Designing a minibinder against a stress-response A/B barrel protein

The target is a stress-response A/B barrel domain-containing protein from Ascomycota.

Target sequence: MTIVHIVLFEFKPTVGHEVVQDVCKRMLALRQNCIHPTTKQPYILESTGGRDHSPEGHQVGGFTHGFVSHFATEEDRRYYLEEDPAHQAFVKSLEGVIEHVRVVDYTPGVY

Starting binder sequence: SMIDKGNFSEPVKAVLYTLENIQEMILRMAEGILPPSEATFKRIRRAERIKMKLFNKLSKKEKKKAMKMMKKMMKMFMKKMKKIMKKKAAQQ

Folding the sequences together gives this model.
């Protein structure tokens, strides 16, 4: 079963639109840039993201952008979170730019 | 953008980006992209406080440059708002 990895970002209010666009592009580029050390291949299966336009007003927490990524296995997610140098560099680059992050991971059908 | 292409110090840019983000949140609500929500109003109020605090820390020279650009940004914001309201009226 795949693992669905959901990340919500709130950008600091002092951050300009061009920086927001750049962060979003680099977040999506992790699919190409995160390479598994064993297979030497990309291991993130699918990634999408965008700016919130939900009409119901459930914006508690102030998050403005959402991203969804997919992993085939828990080991791929573990490598991503704990070891992947492209991911580590991306996370470090968020210093001073991101106000809050919210993460939700689920296995489809597991409640 | 005009802010990125302008010859502004980083402290001035922070003020101007904050104003731009406030205006964008308001325009998105006016366009119907987002409903008015307490979460969005809270973000706007916080951003306004940050903008005021950052502006007050600017040098005299920086305040003059920021004021000039903010007046231009407000004029553009009002023009965009008028266009949105005209579009909504035509759809009714």
């Amino acid at each position: 079963m795949t693992i669905v990895h959901i990340v919500l970002f709130e950008f600091k209010p002092t951050v300009g639109h061009e920086v927001v666009q750049d962060v979003c592009k680099r977040m999506l580029a992790l699919r190409q840039n995160c390479i598994h050390p064993t297979t030497k291949q990309p291991y993130i299966l699918e990634s999408t993201g965008g700016r919130d336009h939900s009409p119901e007003g459930h914006q508690v927490g102030g998050f403005t952008h959402g991203f969804v990524s997919h992993f085939a296995t828990e080991e791929d997610r573990r490598y991503y979170l704990e070891e992947d140098p492209a991911h580590q560099a991306f996370v470090k680059s968020l210093e001073g730019v991101i106000e809050h992050v919210r993460v939700v991971d689920y296995t489809p059908g597991v409640y | 953008s005009m802010i990125d292409k302008g010859n502004f110090s980083e402290p001035v840019k922070a003020v101007l980006y904050t104003l731009e983000n406030i205006q964008e949140m308001i325009l998105r609500m006016a366009e119907g992209i987002l409903p008015p929500s307490e979460a969005t109003f809270k973000r706007i109020r916080r951003a306004e406080r940050i903008k005021m605090k950052l502006f007050n820390k600017l040098s005299k020279k920086e305040k003059k440059k920021a004021m000039k650009m903010m007046k231009k940004m407000m004029k553009m914001f009002m023009k965009k708002m008028k266009k949105i309201m005209k579009k909504k009226a035509a759809q009714q």

Every structure and outcome described here comes from computation, not from measurement.

1. The binder replacement L34Q outperforms the starting design in silico and is carried forward. Leucine at this loop position rests against target H53. Glutamine preserves that packing and adds a hydrogen bond to target D52, which may outweigh the loss of contacts made by binder A14 and S37.

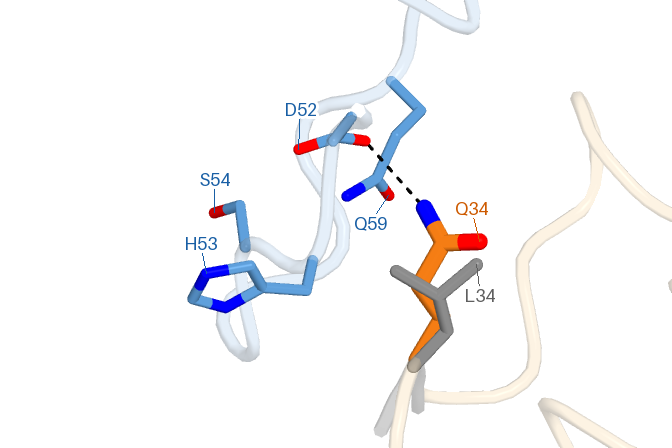
L34Q near target D52, H53, S54 and Q59, with the old side chain in gray, the new one in orange and target residues in blue. Dashes in these pictures mark polar contacts in a single prediction; a bond that most other predictions lack is treated as absent in the text.

2. Combining E24K, R28Q and I33M gives a design that underperforms the best design so far by a wide margin. In binder helix 1, position 24 loses its salt bridge to target R51 and its hydrogen bond to target H17, while position 28 no longer bonds to the backbone of target D52. In the loop, methionine only grazes target H53, where isoleucine packs. Any of these losses could contribute.

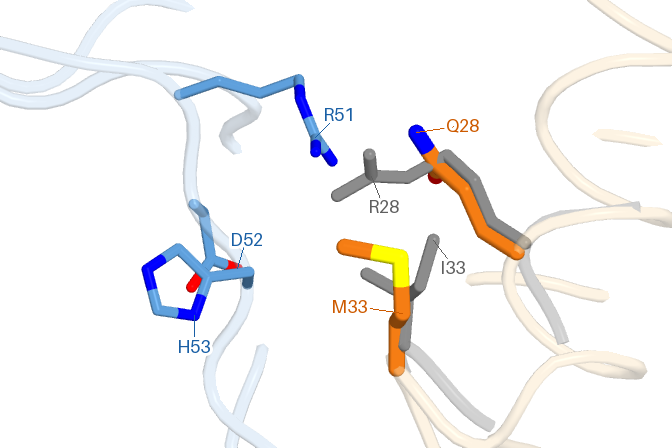
R28Q and I33M beside target R51, D52 and H53.

3. With D4Y, A14K and G32A, the binder outperforms the best design so far, and all three are kept. Tyrosine near the N-terminus lies against target E18 without aspartate's charge repulsion, whereas binder K14 and A32 make only faint contact. The pose also shifts: binder S1 hydrogen-bonds to target E18, binder R28 forms a salt bridge with target D52, and binder I33 pairs backbone to backbone with target P55. Binder Q34 gives up its bond to target D52. Relief of repulsion is a plausible cause, but no replacement is isolated.

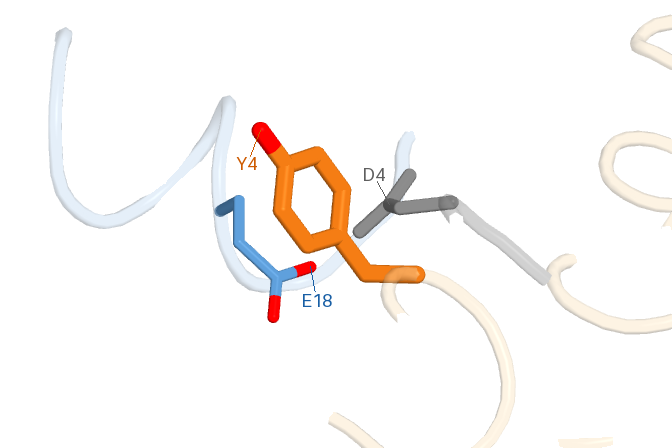
D4Y beside target E18.

4. I50M, in helix 2, underperforms and is discarded. Isoleucine lightly brushes target P13 and T14, and methionine packs against them. Closer packing would ordinarily seem helpful, so the contacts do not explain the result.

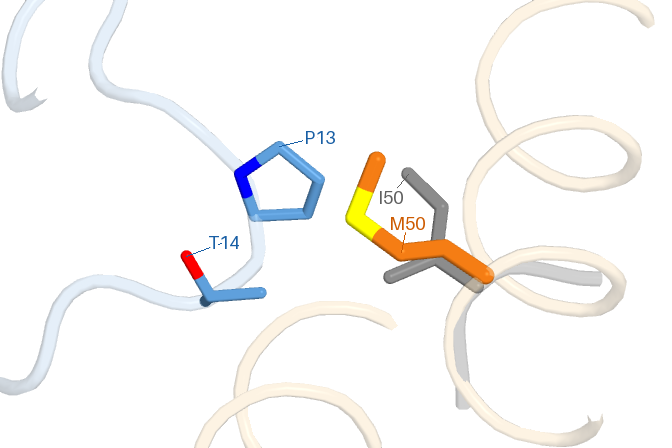
I50M with target P13 and T14.

5. E24Q performs on a par with the best design so far, which stays unchanged. The neutral amide loses glutamate's salt bridge to target R51 and finds no lasting partner, suggesting that this bridge matters little in the current pose.

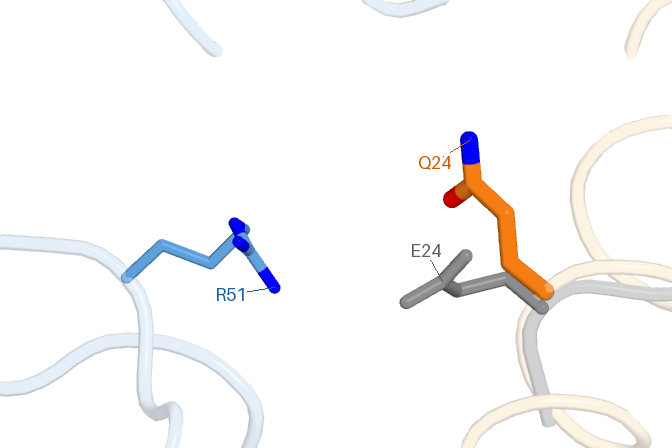
E24Q near target R51.

6. Made alone, R28Q underperforms in silico. Arginine reaches from helix 1 to form a salt bridge with target D52 and a hydrogen bond to the backbone of target S54. The shorter, uncharged glutamine merely skims target R51 and Q59, so positive charge and reach probably matter here.

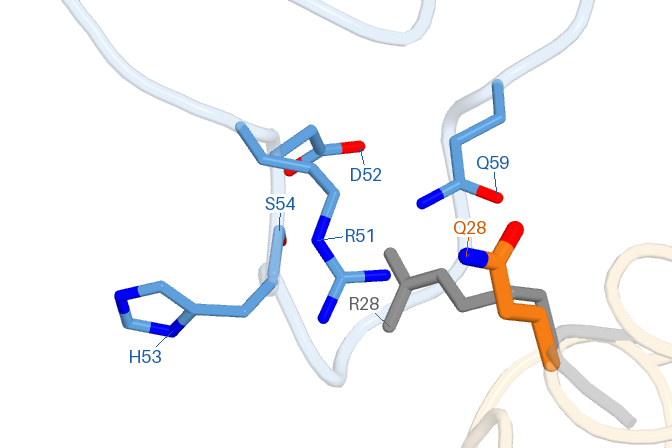
R28Q among target R51, D52, H53, S54 and Q59.

7. The helix 1 pair N21G and E31Y underperforms heavily. Asparagine hydrogen-bonds to the backbone of target P13 and V15, contacts that glycine cannot reproduce, while tyrosine packs more closely than glutamate against target P55. Losing the amide is the likelier cause, and glycine may also loosen the helix, but the two replacements are not separated.

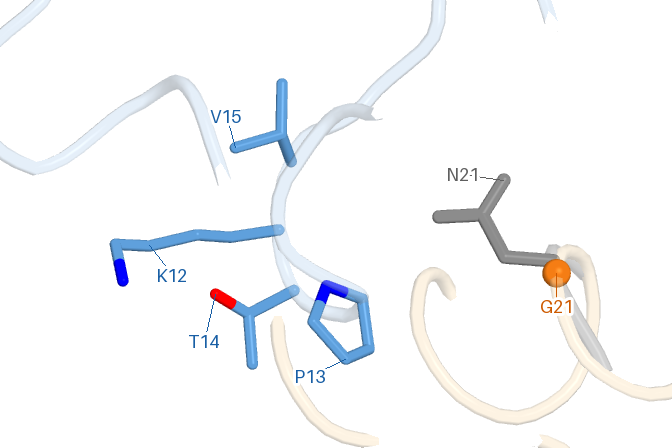
N21G alongside target K12, P13, T14 and V15.

8. A design bearing T18K, E31M and S37M greatly underperforms. Beforehand, binder T18 sits against target P13, while binder E31 and S37 have little or no contact. A long, charged lysine may fit poorly in threonine's place, but the new design cannot be reliably placed on the target, so this remains conjecture.

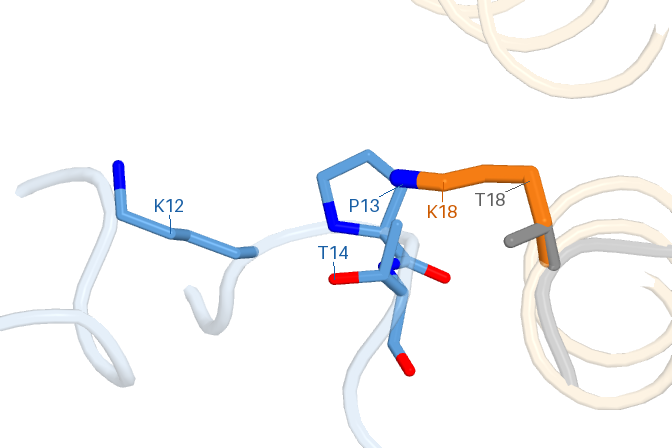
T18K laid onto the earlier design's pose, with target K12, P13 and T14.

9. S1R, R43H and A47K together also underperform by a large margin. The prediction settles on no dependable pose, leaving the new contacts unknown. All three original residues engage the target: serine bonds to its E18, arginine bonds to the backbone of its Q59 and V60, and alanine lies against its P13. Crowding of that proline by lysine is one possible cause.

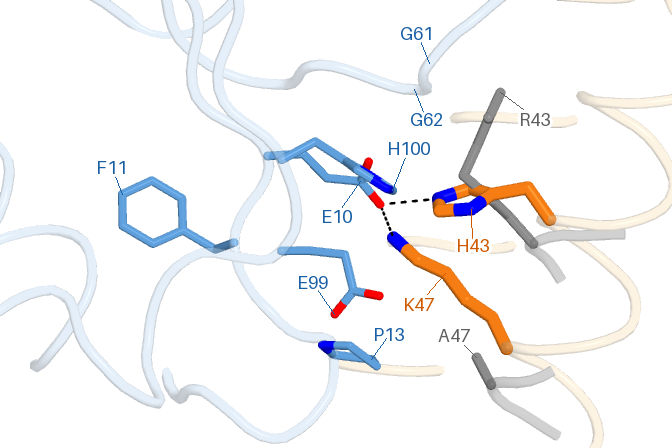
R43H and A47K with target E10, F11, P13, G61, G62 and E99.

10. R28K, I33M and Q34L leave performance about level and are not adopted. Lysine retains the salt bridge to target D52, and the new loop residues retain the backbone pairing with target P55 and E56. Binder R43 gains a salt bridge to target E10. Preserving charge and main-chain bonds may be why these replacements are tolerated.

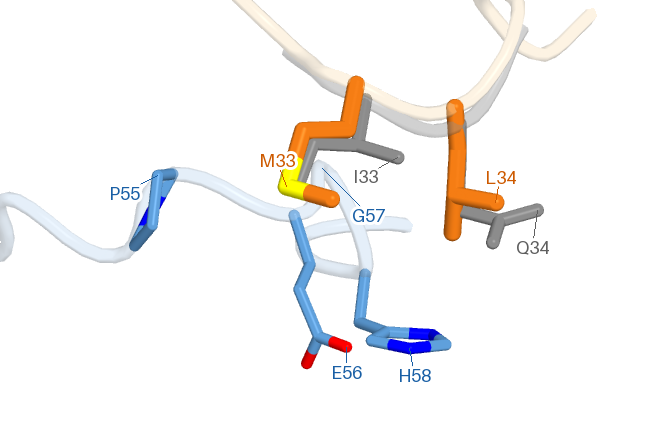
Q34L and I33M beside target P55, E56, G57 and H58.

11. The combination of Y17V, R28Y and I50A markedly underperforms. In helix 1, valine touches target G16 but lacks tyrosine's packing against target V15. The new tyrosine at 28 hydrogen-bonds to target D52 and Q59 but cannot form a salt bridge, and alanine at 50 hardly reaches the target. Binder S1 and R46 also lose their links to target E18 and E99, respectively, so the cause may be shared.

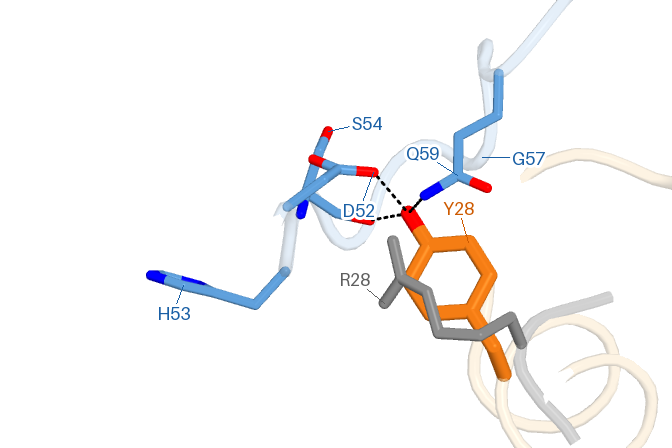
R28Y among target D52, H53, S54, G57 and Q59.

12. A32S roughly matches the best design so far, and alanine stays. Either residue sits in the binder loop at the fringe of target P55, E56 and G57, and serine's hydroxyl finds no hydrogen-bond partner there.

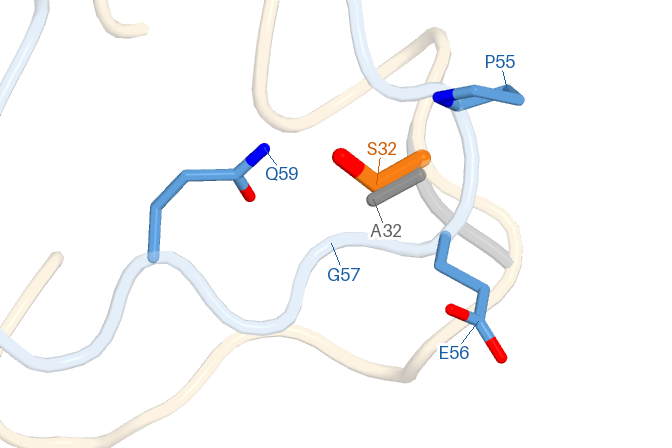
A32S near target P55, E56, G57 and Q59.

13. With Y4K, Y17E and I33Y, the design underperforms severely. Lysine gains a salt bridge to target E18, but binder S1 loses its hydrogen bond to that residue. Glutamate at 17 fails to cover target V15, and tyrosine at 33 loses the backbone bond to target E56. New contacts from binder E20 and E24 to target H17 apparently do not compensate.

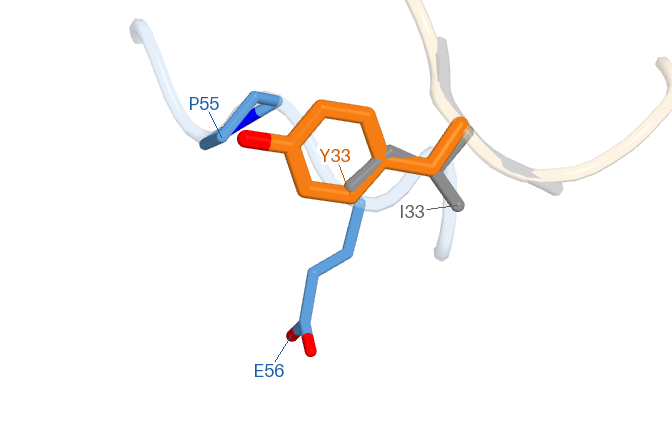
I33Y beside target P55 and E56.

14. S1N makes no appreciable difference and is not kept. Serine's hydrogen bond to target E18 gives way to glancing contact with target H17 and E18. This terminal bond therefore seems dispensable, and its loss alone is unlikely to explain designs 11 and 13.

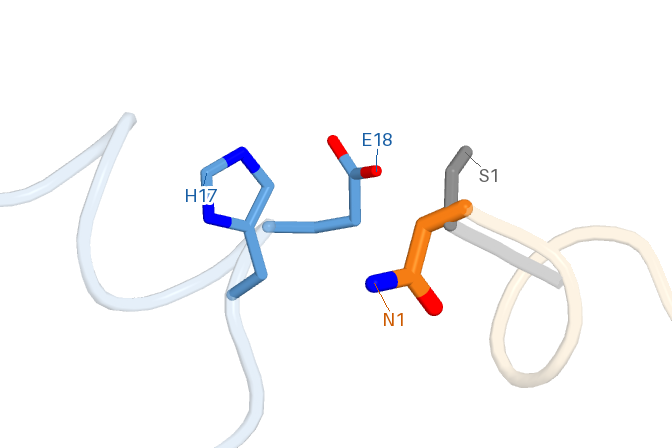
S1N with target H17 and E18.

15. K14M likewise comes out about even, so lysine remains. Methionine in helix 1 settles against target T14, which lysine only brushes. As in design 4, extra packing at this threonine brings no predicted benefit.

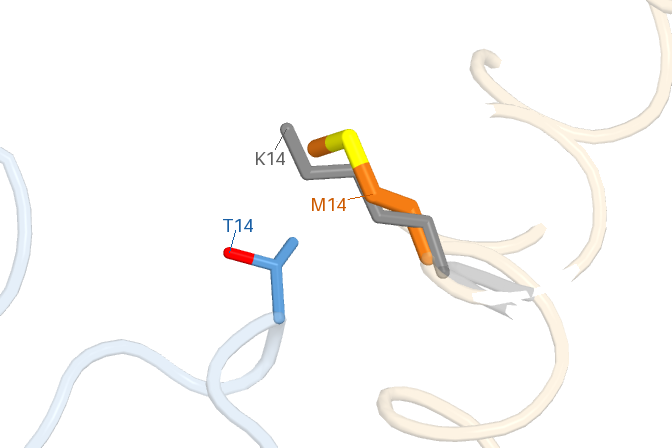
K14M beside target T14.

16. E31I with T40S performs much like the best design so far, and neither is adopted. Position 31 remains in marginal contact with target P55, while position 40, in helix 2, loses a faint touch on target Q59. Both side chains appear peripheral in this pose.

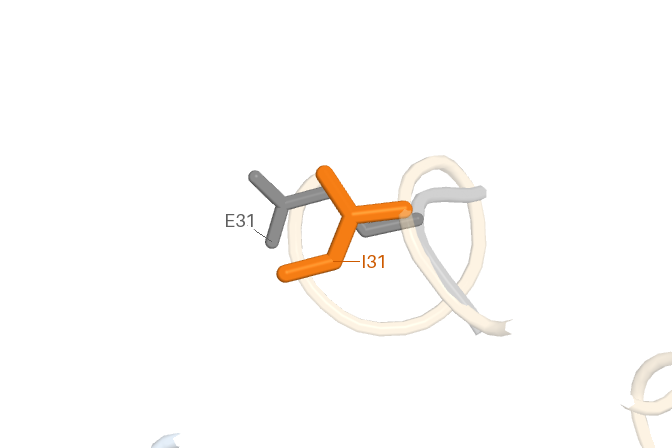
E31I, with no target residue close enough to be drawn.

17. Y4K, Y17L and I33F underperform substantially as a group. Lysine again pairs with target E18, and leucine, like valine and glutamate before it, misses target V15. Phenylalanine packs against target P55, but binder positions 33 and 34 lose their backbone bonds, and binder R28 loses its salt bridge to target D52. Every design lacking binder Y17 fares poorly, which suggests a role for its ring, although it is never replaced alone.

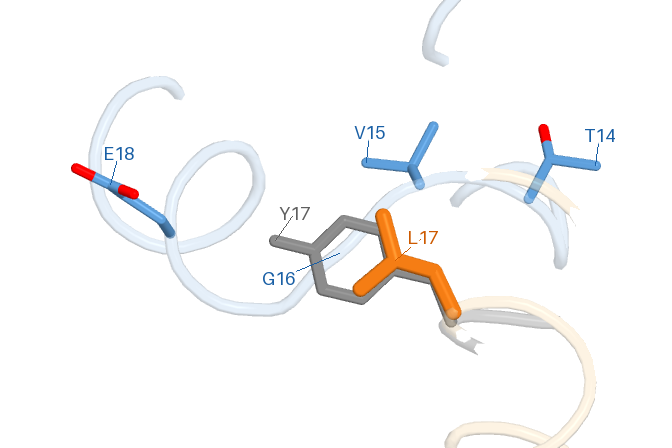
Y17L alongside target T14, V15, G16 and E18.

18. E31K with R43Y outperforms the best design so far in silico, and both are carried forward. Lysine at 31 has no persistent target contact. In helix 2, tyrosine trades arginine's bonds to the backbone of target Q59 and V60 for packing against target P13, while staying against target G62. Binder M25 now packs against target G62 and binder I50 against target P13, though the loop's backbone bonds to target E56 disappear. An aromatic ring suits proline and glycine surfaces and may explain the gain, but the charge reversal at 31 could also help.

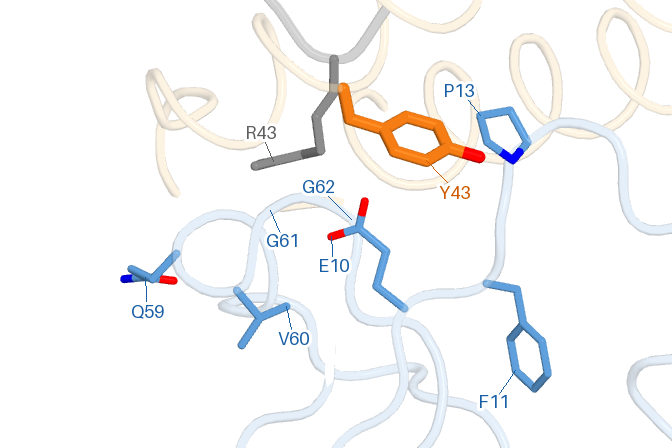
R43Y among target E10, F11, P13, Q59, V60, G61 and G62.

19. Q34L, which restores the starting residue, gives essentially the same performance, and glutamine is retained. Packing moves from target H58 to target G57. Glutamine's advantage in design 1 may have depended on its bond to target D52, which disappears with the shift in design 3.

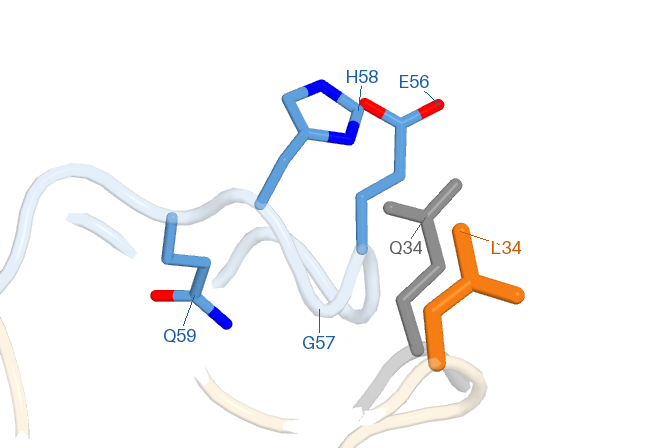
Q34L near target E56, G57, H58 and Q59.

Design 18 is the best overall. It carries D4Y, A14K, E31K, G32A, L34Q and R43Y, far outperforms the starting design in silico, and has a confidently predicted interface.

Final binder sequence: SMIYKGNFSEPVKKVLYTLENIQEMILRMAKAIQPPSEATFKYIRRAERIKMKLFNKLSKKEKKKAMKMMKKMMKMFMKKMKKIMKKKAAQQ

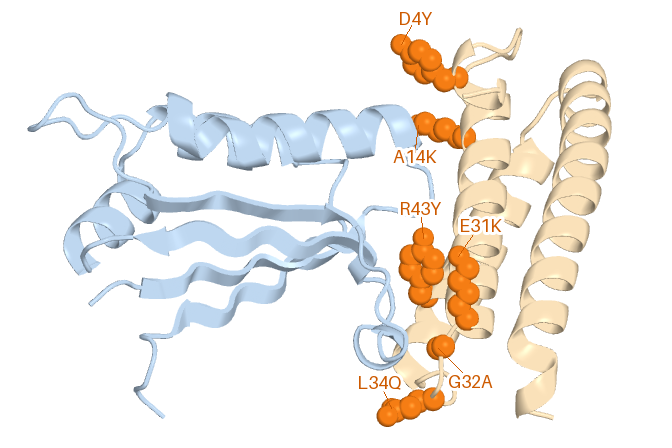
The final complex, with the target in pale blue, the binder in pale orange and side chains that differ from the start as orange spheres.

The predictions favor a binder that encloses target P13 and covers nearby target G62 with uncharged side chains: binder T18, Y43, A47 and I50 surround the proline, and binder M25 and Y43 meet the glycine. Alongside these, they favor an amide at binder position 21 to bond with the backbone of target P13 and V15, and probably an aromatic ring at 17 to span target V15 and G16.

Around this center, the best design places a neutral tyrosine at binder position 4 against target E18 and pairs binder R46 with target E99. Its loop holds target P55 and H58 largely through backbone hydrogen bonds, and accepts glutamine or leucine at 34. A positive side chain at binder position 28 is favored where tested, although its salt bridge to target D52 is not among the final design's main contacts.

The predictions disfavor glutamine at binder position 28 and methionine at 50. With less certainty, since these replacements occur in combinations, they also argue against removing binder Y17 or N21, placing lysine at 18 or 47 beside target P13, or putting an aromatic residue at 33.